# Nanobody variants against a GIY-YIG nuclease

A helix-borne glutamate, its charge set beside a tyrosine ring and near asparagine-rich loops, marked the site on this target, a GIY-YIG nuclease family protein from Pseudomonadota.

Target sequence: MAVGAKDVVPNSGKTAVYSSTAEAGTVQYVGITDNIEARSAAHLSQKGIEIDAIPGLQNISRSDARAVEQVLIEYNGLDKNGGSLINKINSISTANPIYAQSLSRGTALLKAIGYPGFK

Starting nanobody: EVQLVESGGGVVQPGGSLRLSCAASGFLIGIGLMYWYRQAAGIERELIARITPPGNINYVDSVKGRFTISRDNSENTMYLQMNSLRAEDTGLYYCAKPQYSGANMDGSKIWGQGTLVTVSS

A model of the two together, with the target as the first chain:
């Protein structure tokens, strides 16, 4: 199940995982992008939210980014499930054959970077 | 394959206690939202408790102060401690997690088979 934190390194790529935090520190949006500057401008104009790339999760493979994205969606919860996220859709379906391994991989990556709540 | 298996139900006197377990496989129970529901005969399933990391916990009013939801990540198991049980707590108890169905998310859930709690004199 869990992999030792120092043995886990993201695969290289051009994707970043990002989040937006509401006042009081609650995460309100998570996502991935290959262009953080363009995505930041779009989110500000379209949703009025500011985003930040998550340290340690920039320039990684899209598959690793999607895995982390799904873990963070489940961790914070979608609004319709009683969570804090304004996201409308999830990253990886529960029915997808890679779902379990994606959650395991994404969790290991978040632990490796010391993301808050992941130890 | 995602699965949930409830256990710990039984027959208990009013004022008694039971602890229900929800064993998870195919996912890490400590990551996301989890629910407890119950269903009395002839009634639709009722949400009674919800937990998220880092610990946003909600209970319906009828169980507040009597029921406690928790998780043990090392056992990949969620619990419902039920104290001060009443006859109206009788029913089939289910744990659940959100079903993530891609672009068309409808709030549906993945359920266990349920464990029966009977509170009677």
């Amino acid at each position: 199940m869990a992999v030792g934190a120092k043995d886990v390194v993201p695969n290289s790529g051009k994707t970043a995982v990002y989040s937006s935090t509401a006042e009081a520190g609650t995460v309100q949006y998570v996502g991935i992008t290959d262009n953080i500057e363009a995505r930041s401008a779009a989110h500000l104009s379209q949703k009025g939210i500011e985003i930040d790339a998550i340290p340690g999760l920039q320039n990684i493979s899209r598959s690793d980014a999607r895995a982390v994205e799904q873990v963070l969606i489940e961790y914070n919860g979608l609004d319709k499930n009683g969570g804090s996220l304004i996201n409308k859709i999830n990253s990886i379906s529960t029915a997808n054959p890679i779902y379990a391994q994606s959650l395991s991989r994404g969790t290991a990556l978040l632990k490796a970077i010391g993301y808050p709540g992941f130890k | 394959e995602v699965q949930l298996v409830e256990s710990g139900g039984g027959v208990v006197q009013p004022g008694g206690s039971l602890r229900l377990s929800c064993a998870a496989s195919g996912f890490l129970i400590g990551i996301g939202l989890m629910y407890w529901y119950r269903q009395a005969a002839g009634i639709e399933r009722e949400l009674i408790a919800r937990i998220t990391p880092p610990g946003n916990i909600n209970y319906v009013d009828s169980v507040k102060g009597r029921f406690t939801i928790s998780r043990d990540n090392s056992e990949n198991t969620m619990y419902l401690q039920m104290n001060s049980l009443r006859a109206e707590d009788t029913g089939l108890y289910y744990c659940a997690k959100p079903q993530y169905s891609g672009a068309n998310m409808d709030g549906s859930k993945i359920w266990g088979q349920g464990t029966l709690v009977t509170v009677s004199s």

All structures were computed, and each verdict on binding was a prediction from scoring a modelled interface, not a measurement. Numbering ran sequentially along each chain, with no antibody scheme, and all mutations were in the binder.

In the starting design, the first lead, binder K97 formed a salt bridge with that glutamate, target E74. CDR1 lay against target G77, N81 and T107, CDR2 met target Y75, and CDR3 followed the target loop from N90 to T94.

## CDR1 at the target helices

Trial 1 made G32->W in CDR1, where the glycine grazed target E74 and Y75. The variant ranked far lower than the current lead. It had no reliable pose, perhaps because an indole could not fit so close to the helix.

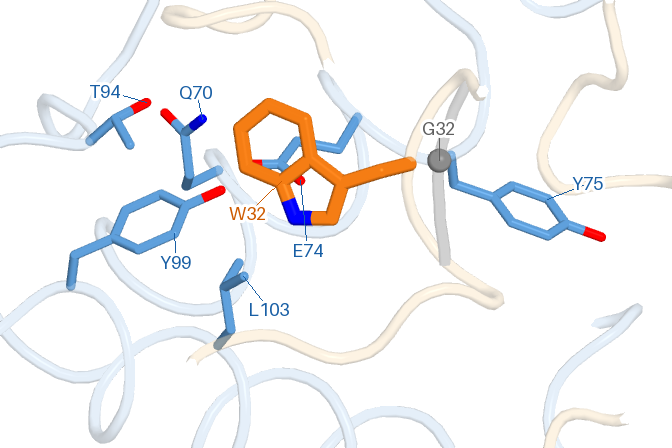
G32->W laid onto the earlier pose near target E74, Y75 and Y99, with the old side chain gray, the new one orange and target residues blue. Throughout, dashed lines are the polar contacts of just the one model drawn; a bond that most other predictions lack is treated as absent in the text.

Trial 2 introduced F27->L at a CDR1 residue in light contact with target Y99 and L103. The predicted effect was negative. The complex could not be placed with confidence, so any role for the ring in shaping CDR1 remained an inference.

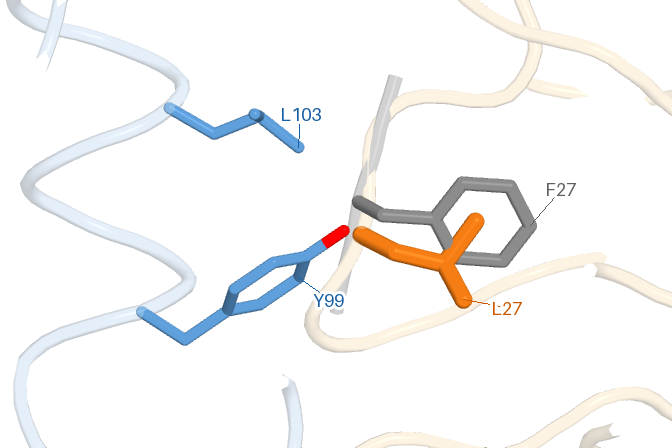
F27->L beside target Y99 and L103.

## CDR3 along the target loops

Trial 3 tested Y100->H. This CDR3 tyrosine rested against target E74, N90 and T94, and its backbone hydrogen-bonded to target S93 and T94. The variant was predicted to bind far more weakly. No dependable pose emerged; the smaller, more polar ring probably could not supply the packing that held this backbone in place.

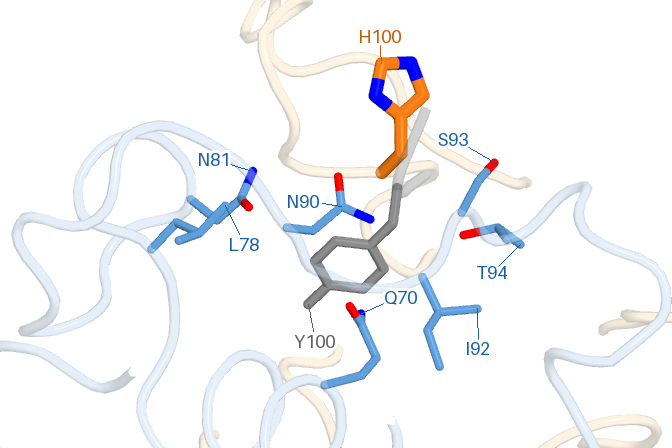
Y100->H laid onto the earlier pose, with target L78, N90, S93 and T94.

In trial 4, P98->L replaced a CDR3 proline lying against target N81. The result was far inferior by the score, and its binding geometry was uncertain. Proline restricts the backbone, and that stiffness may have set the course of the loop.

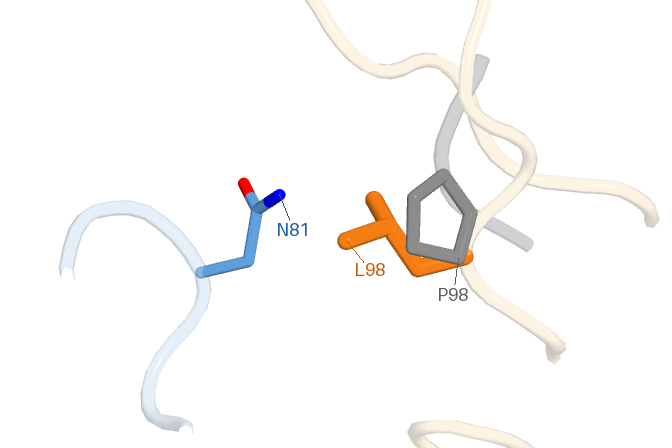
P98->L next to target N81.

Trial 5 combined F27->L/S101->D. The phenylalanine brushed target Y99 and L103, and the CDR3 serine brushed target N90 and S93. The pair ranked far lower and gave no trustworthy pose. Because F27->L alone had cost less, the aspartate probably added a penalty in this background.

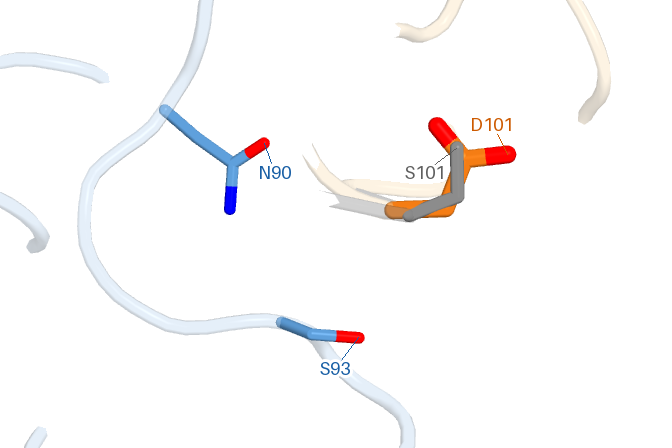
S101->D with target N90 and S93.

Trial 6 made G102->F/A103->R in CDR3. The glycine backbone hydrogen-bonded to target N90, while the alanine only just reached target I89. The ranking was about unchanged, and the current lead stayed. Binder F102 made a main-chain hydrogen bond with the backbone of target N90, and binder R103 found no steady partner, suggesting that neither large side chain added much.

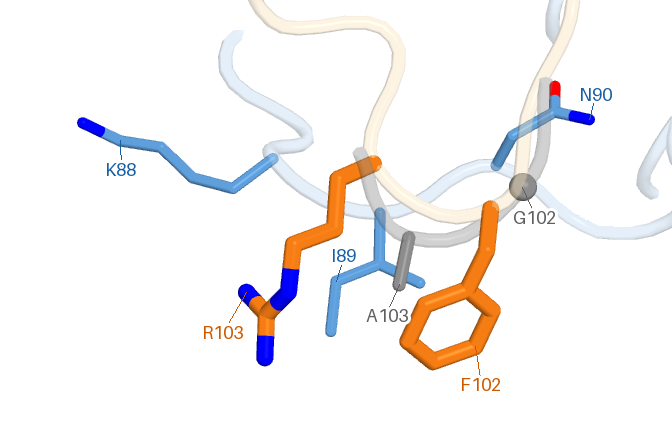
G102->F/A103->R near target K88, I89 and N90.

Trial 7 applied G102->E to the same glycine, with its bond to target N90. The predicted effect was roughly neutral, and the mutation was not kept. The glutamate merely skimmed target N90 and S93, so that hydrogen bond appeared dispensable.

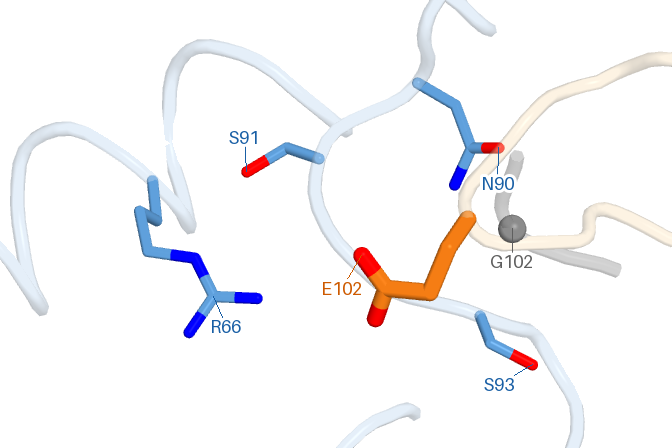
G102->E among target R66, N90, S91 and S93.

## CDR1 and CDR2 around target Y75 and N81

Trial 8 introduced L33->Y in CDR1, where leucine leaned on target G77 and N81. The variant was predicted to bind far more tightly and became the current lead. The tyrosine hydrogen-bonded to the backbone of target N76 and spread over target N76, G77, N81, G82 and G83, while binder K97 gained packing against target Y99. Glycines leave the main chain exposed, which likely suited a flat ring able to form a hydrogen bond.

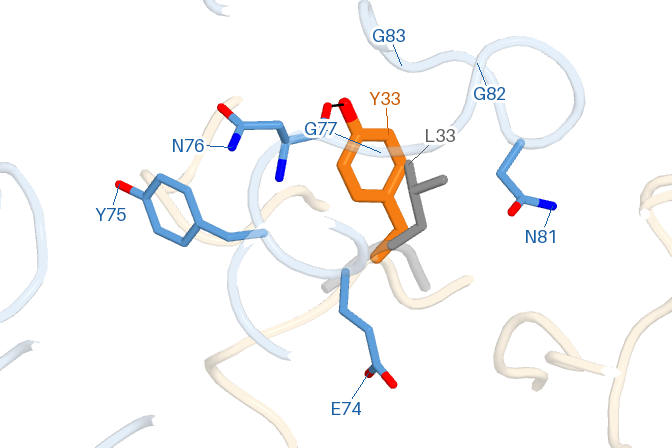
L33->Y with target N76, G77, N81, G82 and G83.

Trial 9 tested G32->H at the neighbouring glycine, now in faint contact with target E74 alone. It was far inferior by the score. As with tryptophan, no convincing pose was found, which suggested that rigid rings fitted poorly here.

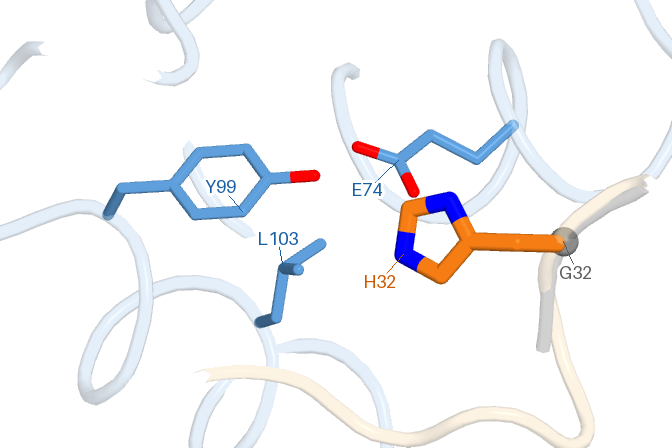
G32->H laid onto the earlier pose near target E74, Y99 and L103.

Trial 10 made Y33->V, replacing the ring that bonded to target N76 and covered the adjoining loop. The predicted effect was strongly negative. Valine scarcely reached target E74 and N81, and was probably too short to span the patch. Contacts shifted elsewhere too: binder Y100 traded packing on target L78 for T94, and binder G102 lost its bond to target N90.

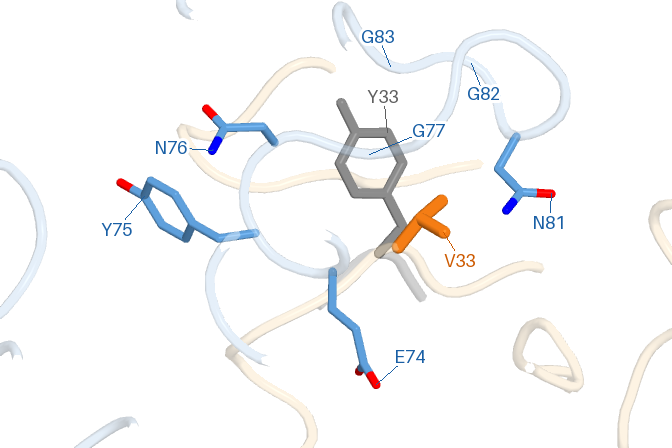
Y33->V with target E74, N76, G77 and N81.

In trial 11, P53->G changed a CDR2 proline that sat against target Y75. The variant ranked higher and became the current lead. Glycine hardly touched that tyrosine, so the contacts did not explain the gain; a more flexible backbone may have eased strain in the turn.

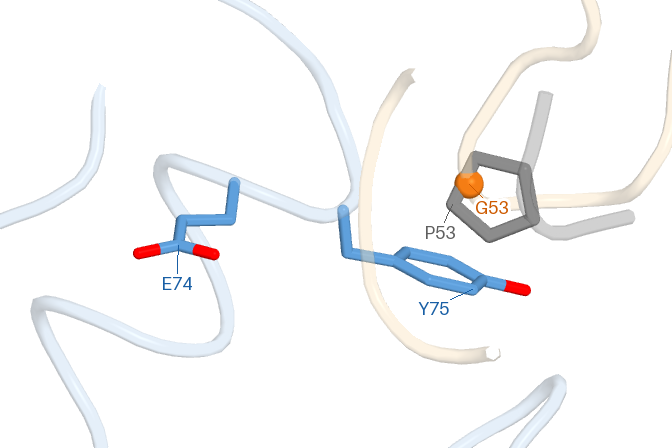
P53->G beside target E74 and Y75.

## The CDR3 contacts and their flanks

Trial 12 paired F27->V/Y100->H. The phenylalanine grazed target Y99 and L103, while the tyrosine nestled against target E74, L78, N90 and T94, with backbone bonds to target S93 and T94. Binding was predicted to be far weaker. No reliable pose resulted, as with Y100->H alone, though this trial could not divide the blame.

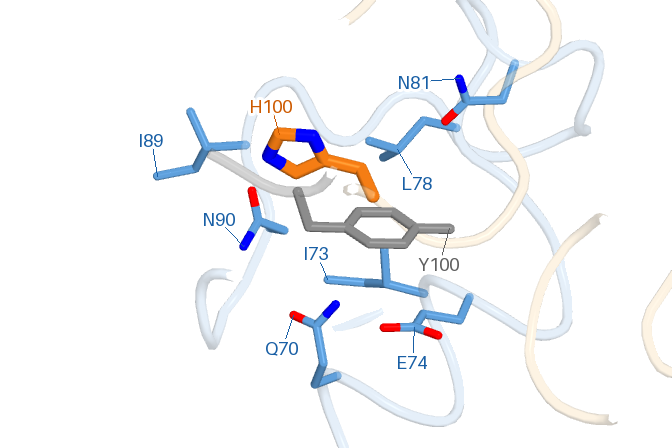
Y100->H laid onto the earlier pose among target E74, L78, N81 and N90.

Trial 13 applied F27->L to the current lead, whose phenylalanine still only skimmed target Y99 and L103. It ranked far lower. Leucine kept both faint contacts, and binder L28 even gained packing against target L103. The contacts thus offered no explanation, leaving support of the CDR1 fold as one possible job for the ring.

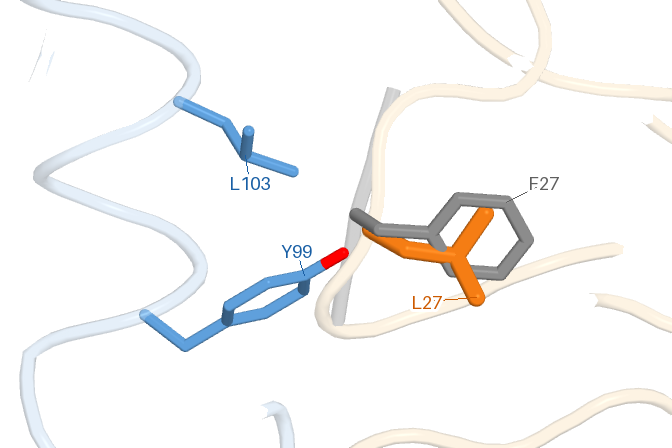
F27->L near target Y99 and L103.

Trial 14 made P54->I/G102->T, replacing a CDR2 proline on target Y75 and the glycine bonded to target N90. The pair was far inferior by the score. Isoleucine still met target Y75, while threonine lost the hydrogen bond and lay against target I92 and S93. Losing that bond had been harmless in trial 7, so an altered CDR2 turn or a shifted CDR3 seemed likelier, but neither mutation was isolated.

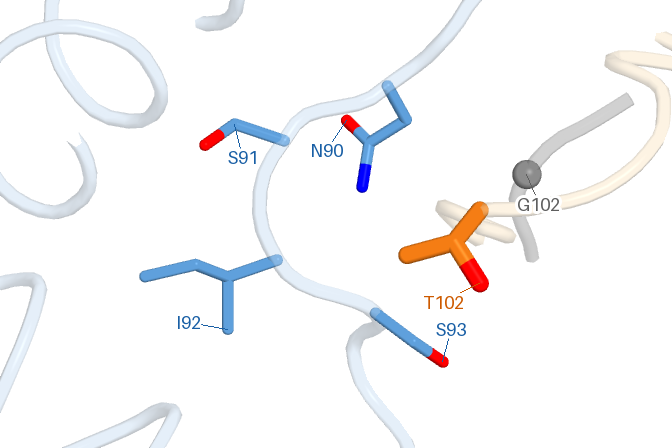
G102->T with target N90, S91, I92 and S93.

Trial 15 tested P98->H/D106->W in CDR3. The proline rested on target N81, and the aspartate lightly touched target K80. The predicted effect was strongly negative, with no well-defined pose. This agreed with a structural role for the proline, although the bulky tryptophan could also have contributed.

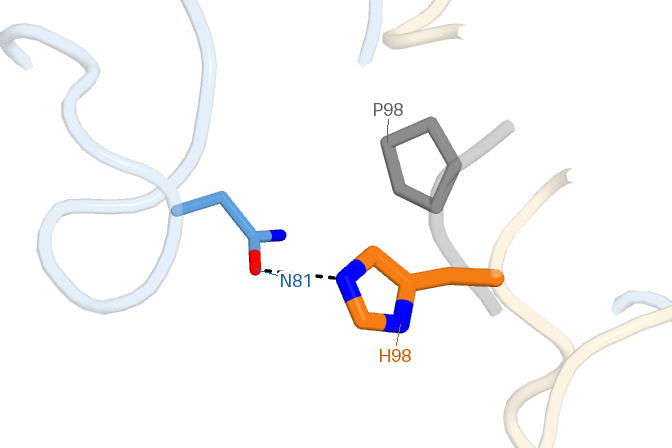
P98->H beside target N81.

## CDR1 around target E74 and Y99

Trial 16 combined G32->E/S101->N. The glycine had marginal contact with target E74 and Y75, as did the serine with target N90 and S93. The pair was superior by the score and became the current lead.

Binder E32 packed against target E74 despite their like charges, and binder N101 only brushed target N90. Binder I31 gained a backbone-to-backbone hydrogen bond with target Y75 and contact with target F118, and binder L28 settled onto target L103. Meanwhile binder K97 lost its salt bridge and its packing on target Y99, and binder Y33 lost its packing on target G82. Better seating of CDR1 may have outweighed these costs, but neither mutation could be credited alone.

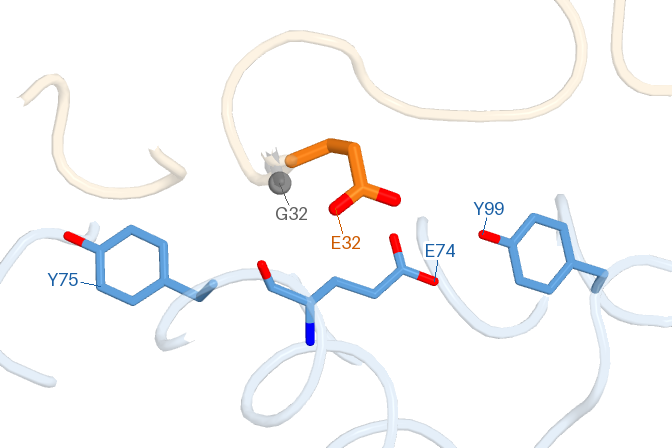
G32->E with target E74, Y75 and Y99.

Trial 17 introduced Y33->I/N101->D. The tyrosine bonded to target N76 and also covered target G77, N81 and G83, while the asparagine grazed target N90. The variant was predicted to bind far more weakly. Binder I33 made a backbone bond with target E74 and met target G82, and binder D101 skimmed target S93 and T94. CDR2 gained contacts, but binder V2 and L28 lost some, suggesting a shifted pose. Both mutations resembled earlier unfavourable ones, and either could have been responsible.

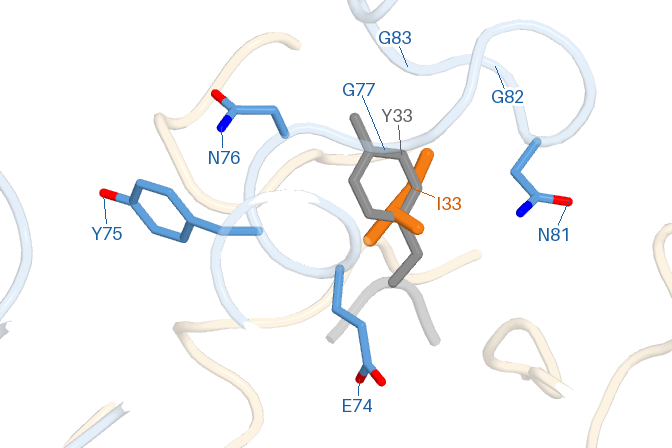
Y33->I among target E74, N76, G77, N81 and G82.

Trial 18 made F27->V alone, at the ring lightly touching target Y99 and L103. It ranked lower and was not kept. Valine retained only a faint contact with target L103; binder V2 lost its packing on target T94, while binder Y100 gained a backbone bond to target S93. As with leucine, a smaller side chain may have supported CDR1 less well.

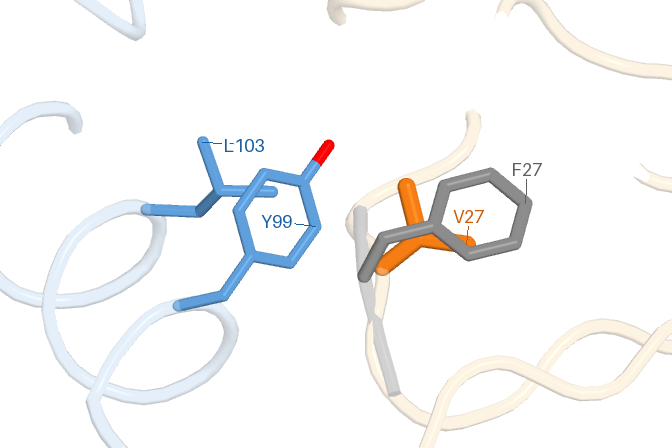
F27->V beside target Y99 and L103.

## The interface as a whole

The best design came from trial 16. It carried G32->E/L33->Y/P53->G/S101->N, ranked far higher than the start and had a confidently modelled interface.

Final nanobody: EVQLVESGGGVVQPGGSLRLSCAASGFLIGIEYMYWYRQAAGIERELIARITGPGNINYVDSVKGRFTISRDNSENTMYLQMNSLRAEDTGLYYCAKPQYNGANMDGSKIWGQGTLVTVSS

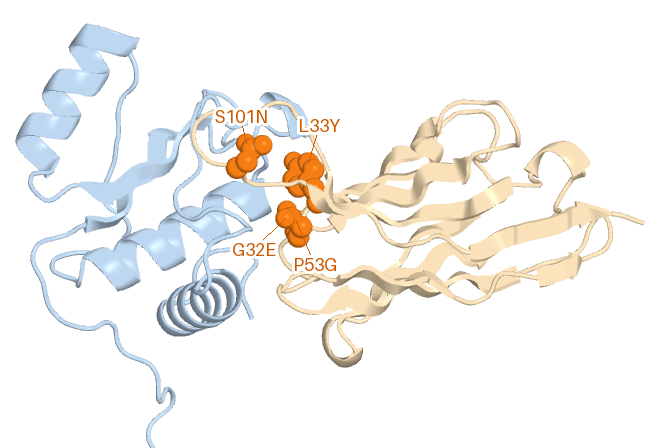
The whole final complex, with the target pale blue, the binder pale orange and side chains that differ from the start as orange spheres.

The predictions favoured a binder resting on two tyrosines: Y33 across the target's glycine-rich loop, and Y100 against target E74, L78, N90 and Y99, with its backbone paired to target T94. Around them, binder L28 and I31 supplied hydrophobic packing, and binder Y35 and R50 hydrogen-bonded to the target backbone, though these four were never varied.

The predictions also favoured phenylalanine at binder position 27 despite its sparse contacts, proline at 98 and glycine over proline at 53. Glutamate at 32 and asparagine at 101 were supported only as a pair. Binder position 102 tolerated glutamate, or phenylalanine alongside R103, without gain.

The binder changes predicted to be worth avoiding were bulky rings at 32, aliphatic side chains at 27 or 33, histidine at 100 and loss of proline at 98. Aspartate at 101, isoleucine at 54, threonine at 102 and tryptophan at 106 appeared only in unfavourable pairs, so the case against each was less certain.